The starting design was a 113-residue nanobody (VHH) modelled against a Cro/CI family transcriptional regulator from Pseudomonadota. Neither it nor any mutant was made or assayed, so all structures and binding effects were computed.

Target sequence: MDKLIAYINSLDKQARADFVSRCGTSENYMRKARSTGQQFRCELCVAIERASSGAVTRRDLREDWADVWPELAAQGAQA

Starting nanobody: DVQLQASGGGSVQAGGSLRLSCVASQNIVREWPMGWYRQVPGSQRERVALIMNRAIQYAGSVEGRFTISRDNAKNSIYLQMNNLKPEDSAVYYCRAVWDGDYWGQGTQVTVSS

Predicted complex (target, then binder):
């Protein structure tokens, strides 16, 4: 979660708006989820990884990533 | 806190090359957003290159000429600038986004025709 917020903070205003639109969510939702410790659904985690071109990975977004995506644990740091 | 120390600027002729370096005081270059920005007096800072994990992004004006890279063991990122043009002249800044937003001191790059 902290890496997602850092990524968003690194983007300019237009790039940020484009990124959250491609994820199907909002910047406010992402920031609120981080502050409340809310975990994203798996579909949103995939969308974030894809929309960030691998800058933020599913591993960065869920502590249980190896249980949810066992193929990712077997393949290493694949997007 | 993160301290960023940038170096490698200077004066070159058009078509020349320079390599900028930025050393971070924390082990953050592998997985946290880091990048290079540049600023011409009277303008806002412009993103030149960003690196985070495997993702690399360039401004369109520099793509194919500039290459960002990192050395995790040295806590450093680099900007290799080839085929420099007079419009590349600017103060170049290293940036890191970690638990806050951190900027290095500027390093001047001057490209003469």

Residues were numbered sequentially along each chain, without an antibody scheme. The nanobody sat across the target's N-terminal helix and the loop around target Ala55. In CDR1, Glu31 formed a salt bridge with target Lys3, and Pro33 lay against the helix. In CDR2, Met52 bridged helix and loop, while Asn53 and the binder's own Ala55 met the loop. In CDR3, Arg95 and Val97 reached the helix end around target Ser10. Each mutant was built on and compared with the parent, the best design up to that point.

## Mutant 1

The edits p.Met52His and p.Arg54Thr changed CDR2, where Met52 had packed against target Lys3, Tyr7 and Ala55, and Arg54 had grazed target Gly54. The prediction was that the pair greatly weakened binding. No reliable pose emerged. A rigid, polar histidine may have fitted poorly in methionine's place, but the two effects could not be separated.

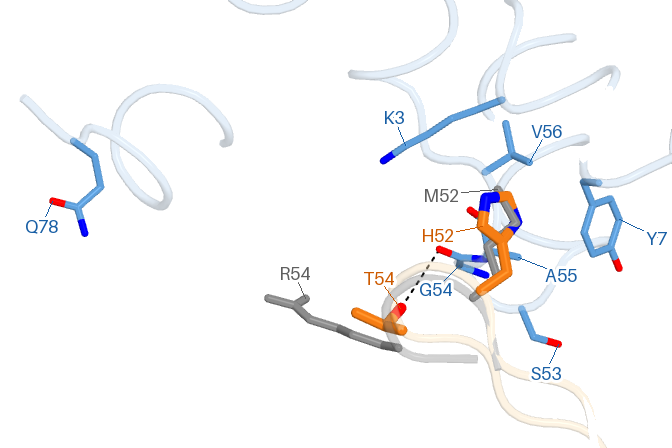
The p.Met52His and p.Arg54Thr edits near target Lys3, Tyr7, Gly54 and Ala55, with old side chains gray, new ones orange and target residues blue. In every panel, a dashed line is a polar contact in that particular model; the text follows the consensus of the predictions, so the two can differ.

## Mutant 2

In CDR3, p.Arg95Ser replaced the arginine that hydrogen-bonded to the backbone of target Ser10. Predicted binding deteriorated sharply, and the binder could not be placed with confidence. Serine was probably too short to reach that backbone.

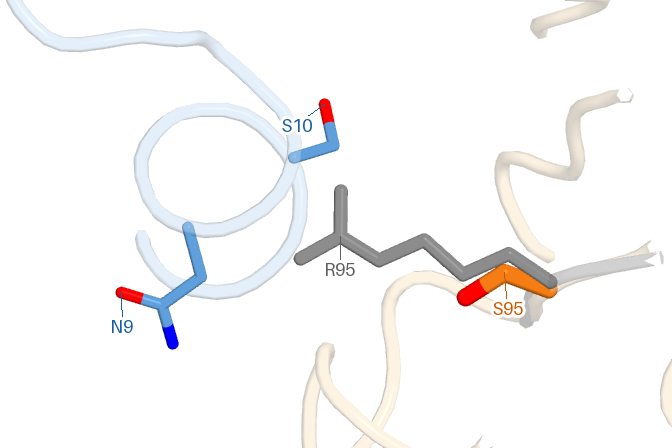
The p.Arg95Ser mutant laid onto the parent's pose, beside target Asn9 and Ser10.

## Mutant 3

The CDR1 edit p.Pro33Ile replaced a proline resting on target Ala6 and Ser10. This mutant was expected to bind far more weakly than the parent. Its docking was uncertain. Isoleucine kept the hydrophobic character, so proline's compact shape or backbone restraint may have mattered.

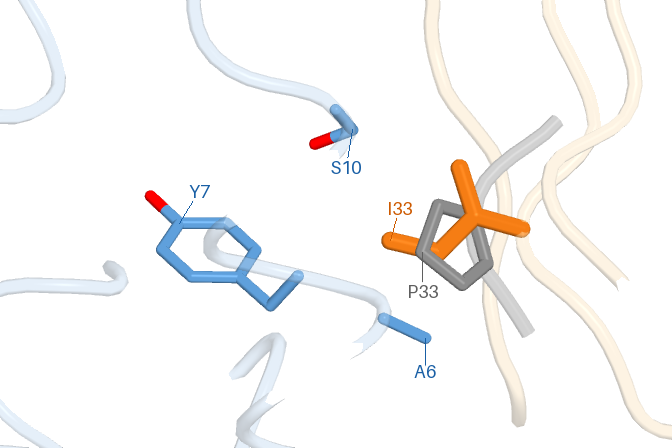
The p.Pro33Ile edit beside target Ala6, Tyr7 and Ser10.

## Mutant 4

The edit p.Ala55Ser added a hydroxyl to a CDR2 residue that touched target Ser53 and Ala55. Calculations indicated that it was roughly neutral toward complex formation, and the parent was retained. Ser55 kept both contacts and hydrogen-bonded to the backbone of target Ser52. That bond may only have repaid the cost of removing water from the hydroxyl.

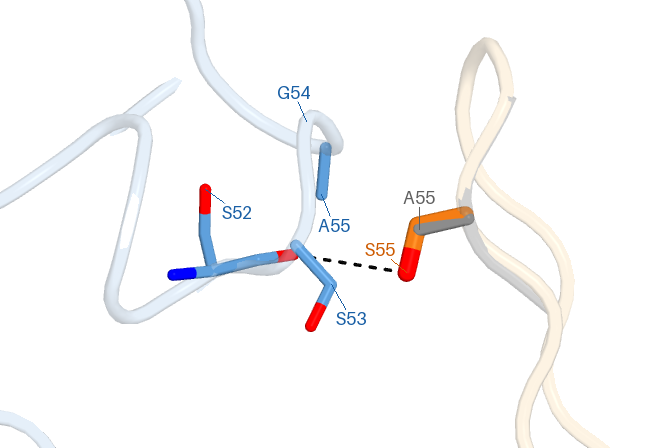
The p.Ala55Ser edit beside target Ser52, Ser53, Gly54 and Ala55.

## Mutant 5

Here p.Asn53Val, at a CDR2 residue touching target Ala55, accompanied p.Arg95Ser, at the hydrogen-bond donor to target Ser10. Together they amounted to a large downgrade in modelled binding, with no dependable pose. Since p.Arg95Ser alone had done similar damage, the valine's own effect remained unknown.

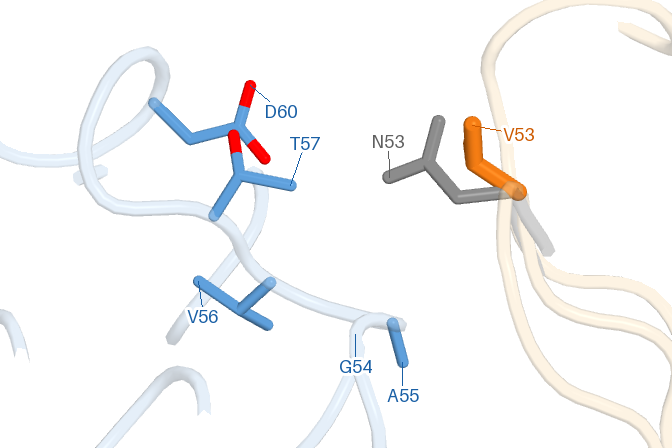
The p.Asn53Val edit, with the mutant laid onto the parent's pose, near target Gly54, Ala55, Thr57 and Asp60.

## Mutant 6

The edit p.Arg95Gly removed the side chain that reached the backbone of target Ser10. The mutant was predicted to bind much less tightly than the parent and had no convincing placement. As with serine, the likely cause was loss of a long hydrogen-bond donor.

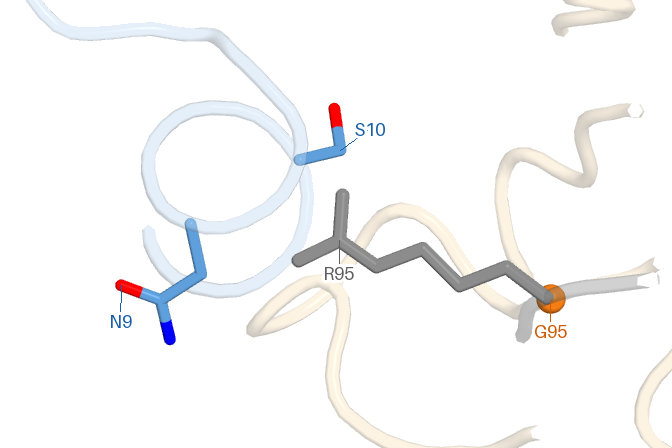
The p.Arg95Gly mutant laid onto the parent's pose, beside target Asn9 and Ser10.

## Mutant 7

With p.Met52Phe, an aromatic ring replaced the CDR2 methionine lying against target Lys3, Tyr7 and Ala55. The estimate was that this plainly weakened binding. The pose was unresolved. Taken with the histidine mutant, this suggested that the site suited a flexible, unbranched chain better than a ring.

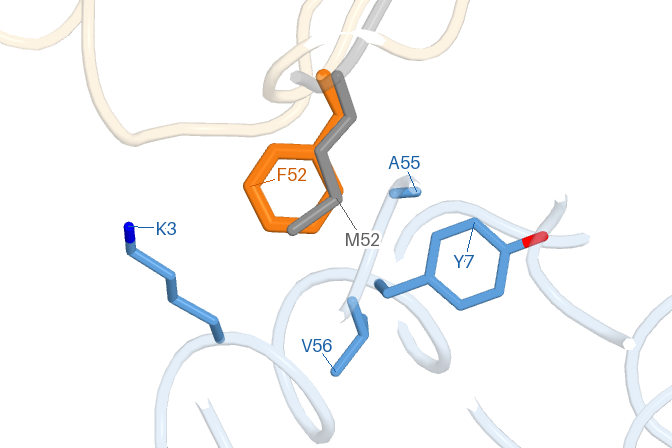
The p.Met52Phe edit beside target Lys3, Tyr7, Ala55 and Val56.

## Mutant 8

In CDR1, p.Trp32Asp replaced a tryptophan that had no persistent target contact. Computed binding deteriorated severely, and no trustworthy complex formed. Direct contacts did not explain this. The ring may have supported the loop, or the new charge may have been unwelcome near target Asp2.

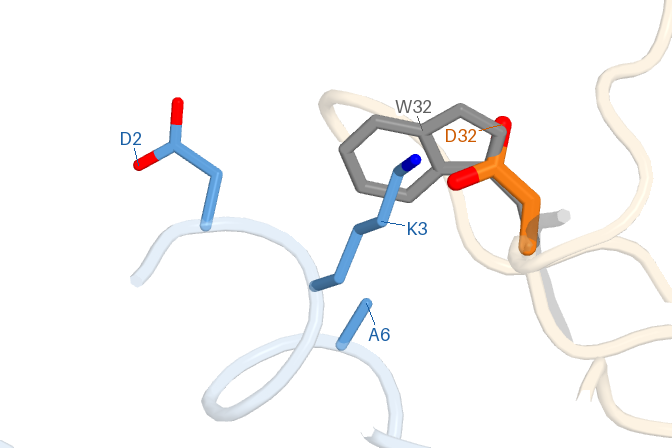
The p.Trp32Asp mutant laid onto the parent's pose, near target Asp2, Lys3 and Ala6.

## Mutant 9

The edits p.Pro33Thr and p.Arg54Lys changed the proline on target Ala6 and Ser10 and the arginine skimming target Gly54. Much weaker binding than the parent's was expected. The model gave no firm pose. Loss of proline was a plausible cause, given the isoleucine result, although the lysine could have contributed.

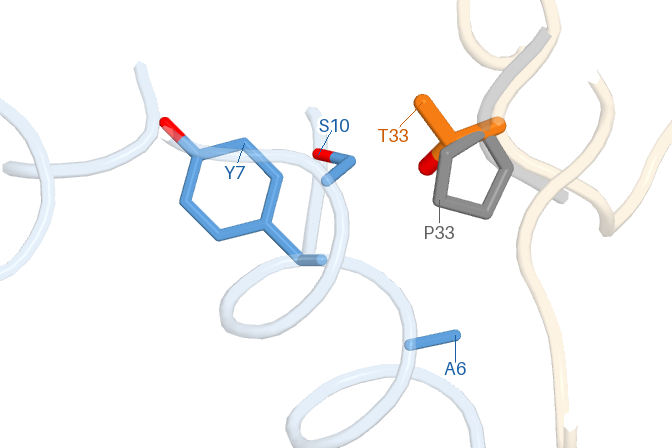
The p.Pro33Thr edit beside target Ala6, Tyr7 and Ser10.

## Mutant 10

The edit p.Ala55Trp greatly enlarged the CDR2 residue touching target Ser53 and Ala55. Calculations indicated that it plainly favored complex formation, and this mutant became the parent. Trp55 kept the contact with target Ala55 and reached target Tyr7 and Leu11. Its broad ring probably covered hydrophobic surface that neither alanine nor serine could reach.

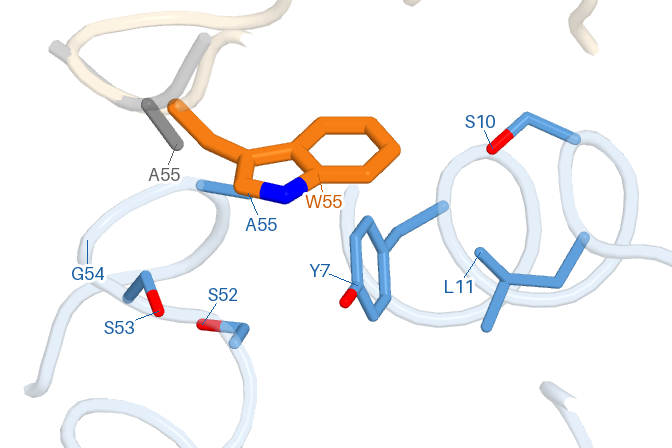
The p.Ala55Trp edit beside target Tyr7, Leu11, Ser53 and Ala55.

## Mutant 11

This mutant combined p.Trp55Gln and p.Trp98Leu. Trp55 had covered target Tyr7, Leu11 and Ala55. Trp98, in CDR3, had packed against target Asp2, Lys3 and Ala6, with a backbone hydrogen bond to target Asn9. The pair was a major downgrade to predicted binding and left the pose in doubt. Two large aromatic surfaces were lost at once, so neither edit could be singled out.

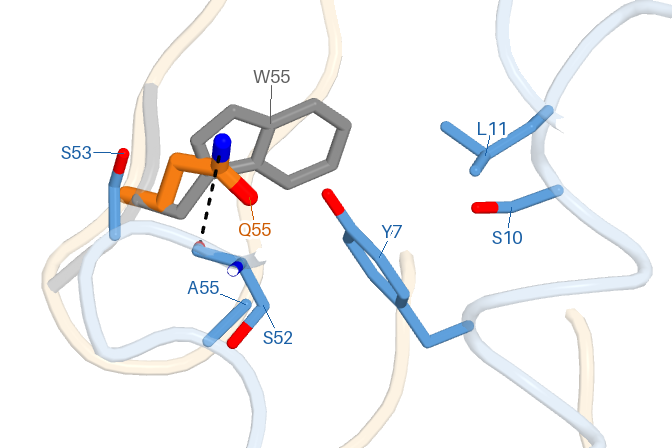
The p.Trp55Gln edit beside target Tyr7, Leu11 and Ala55.

## Mutant 12

The edit p.Pro33Gly removed the CDR1 ring that lay on target Ala6 and Ser10. The mutant was modelled as binding far less tightly than the parent, without a credible pose. Larger, polar and smaller replacements had now all fared poorly, consistent with a need for proline's shape and rigidity.

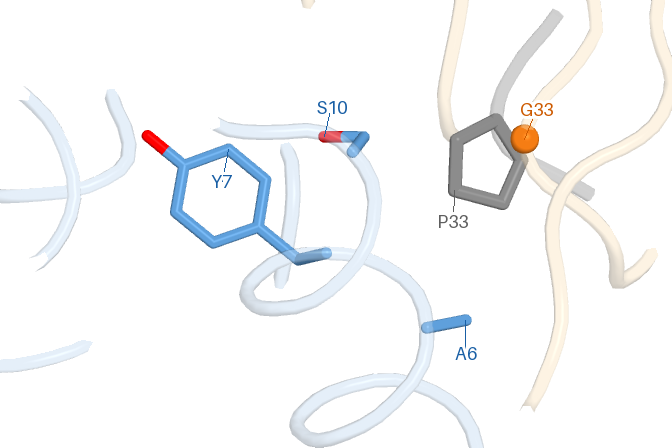
The p.Pro33Gly edit beside target Ala6, Tyr7 and Ser10.

## Mutant 13

The edits p.Trp55Ile and p.Trp98Tyr replaced the tryptophans facing, respectively, the target's Tyr7 and Leu11 patch and the start of its N-terminal helix. The forecast was that they strongly weakened binding. Placement was unreliable. Isoleucine may have been too small to span the patch, but a penalty from tyrosine could not be excluded.

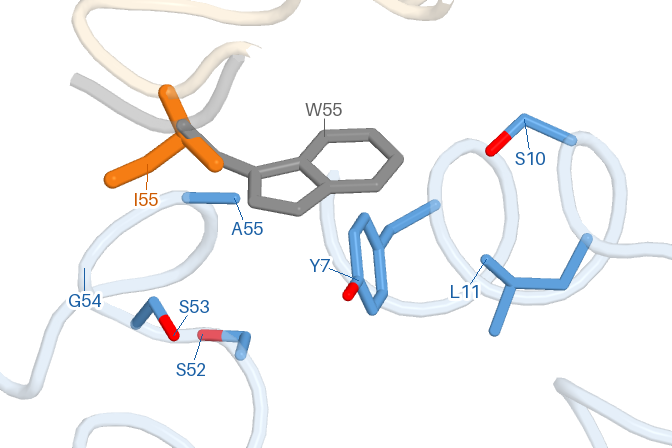
The p.Trp55Ile edit beside target Tyr7, Leu11 and Ala55.

## Mutant 14

In CDR2, p.Leu50Asp put a negative charge in place of a leucine that only brushed target Ser10. Predicted binding clearly improved, and the mutant became the parent, carrying Trp55 with it. Asp50 made no lasting target contact, so contacts did not account for the gain. An indirect effect on neighboring binder side chains was possible.

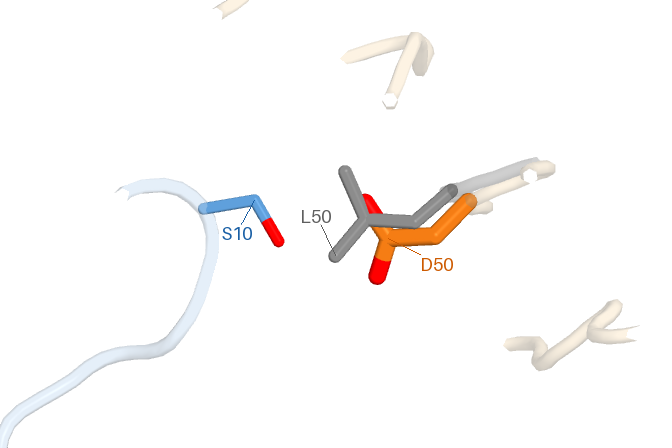
The p.Leu50Asp edit near target Ser10.

## Mutant 15

The edit p.Glu31Asp shortened the acidic CDR1 residue, which in this parent packed against target Lys3. The mutant was expected to bind about as tightly as the parent and was not carried forward. Asp31 kept the packing and formed a salt bridge with that lysine. Either acid apparently suited the position.

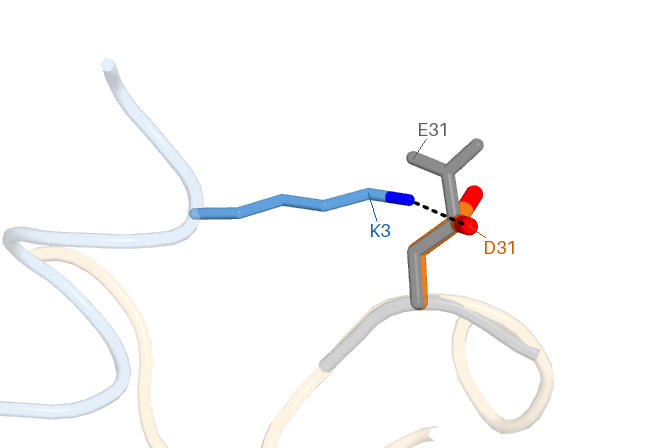
The p.Glu31Asp edit beside target Lys3.

## Mutant 16

The edits p.Trp98Phe and p.Gly100Ser both lay in CDR3. Trp98 had contacted target Asp2, Lys3, Ala6 and Asn9, whereas Gly100 had no regular target partner. Calculations indicated that the pair plainly favored complex formation, and both were kept.

Phe98 packed against target Met1, and Ser100 made no steady contact. Binder Trp32 gained contacts with target Met1, Asp2 and Lys3. Binder Asn53 lost a hydrogen bond to the backbone of target Gly54, and binder Val97 lost contact with target Asn9. The smaller ring at position 98 may have let Trp32 settle onto the helix, although neither edit was tried alone.

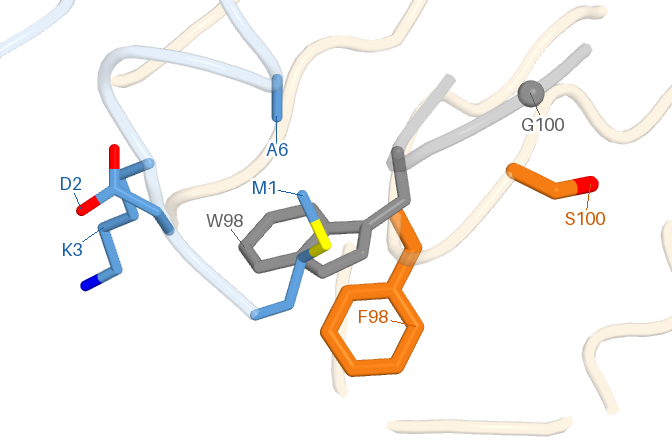
The p.Trp98Phe and p.Gly100Ser edits near target Met1, Asp2, Lys3 and Ala6.

## Final design and target preferences

Mutant 16 was the best design overall, carrying p.Leu50Asp, p.Ala55Trp, p.Trp98Phe and p.Gly100Ser. It was predicted to bind far better than the starting design, with a confidently modelled interface.

Final nanobody: DVQLQASGGGSVQAGGSLRLSCVASQNIVREWPMGWYRQVPGSQRERVADIMNRWIQYAGSVEGRFTISRDNAKNSIYLQMNNLKPEDSAVYYCRAVFDSDYWGQGTQVTVSS

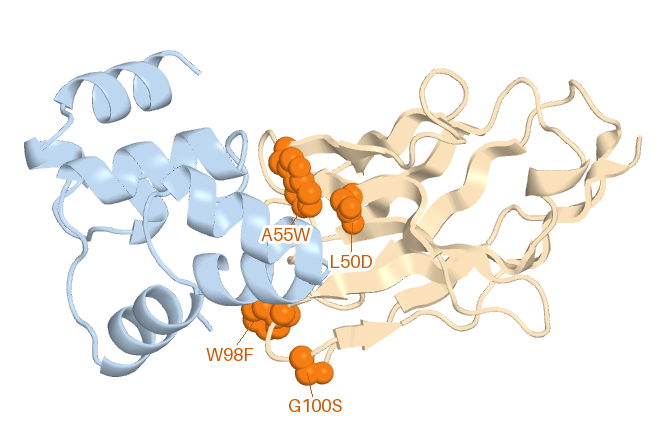
The whole final complex, with the target pale blue, the binder pale orange and side chains differing from the start as orange spheres.

Along the target's N-terminal helix, the predictions favored a binder with an acid at position 31 for target Lys3, tryptophan at 32, and proline at 33 against target Ala6 and Ser10. They also favored a long donor, Arg95, for the target Ser10 backbone, which framework Arg47 likewise reached in the final model. Val97 and Phe98 completed the packing.

Between helix and loop, the predictions favored flexible methionine at binder position 52 and tryptophan at 55, covering target Tyr7, Leu11 and Ala55. Binder Asn53 touched the loop, and Arg54 formed a salt bridge with target Glu49, though neither was varied alone. Aspartate was preferred to leucine at binder position 50 for unclear reasons.

The predictions argued against shortening binder Arg95, replacing Pro33, putting a ring at 52 or aspartate at 32, and exchanging Trp55 and Trp98 together. A single added hydrogen bond or salt bridge brought no clear predicted gain, whereas wider hydrophobic coverage accompanied two of the three improvements.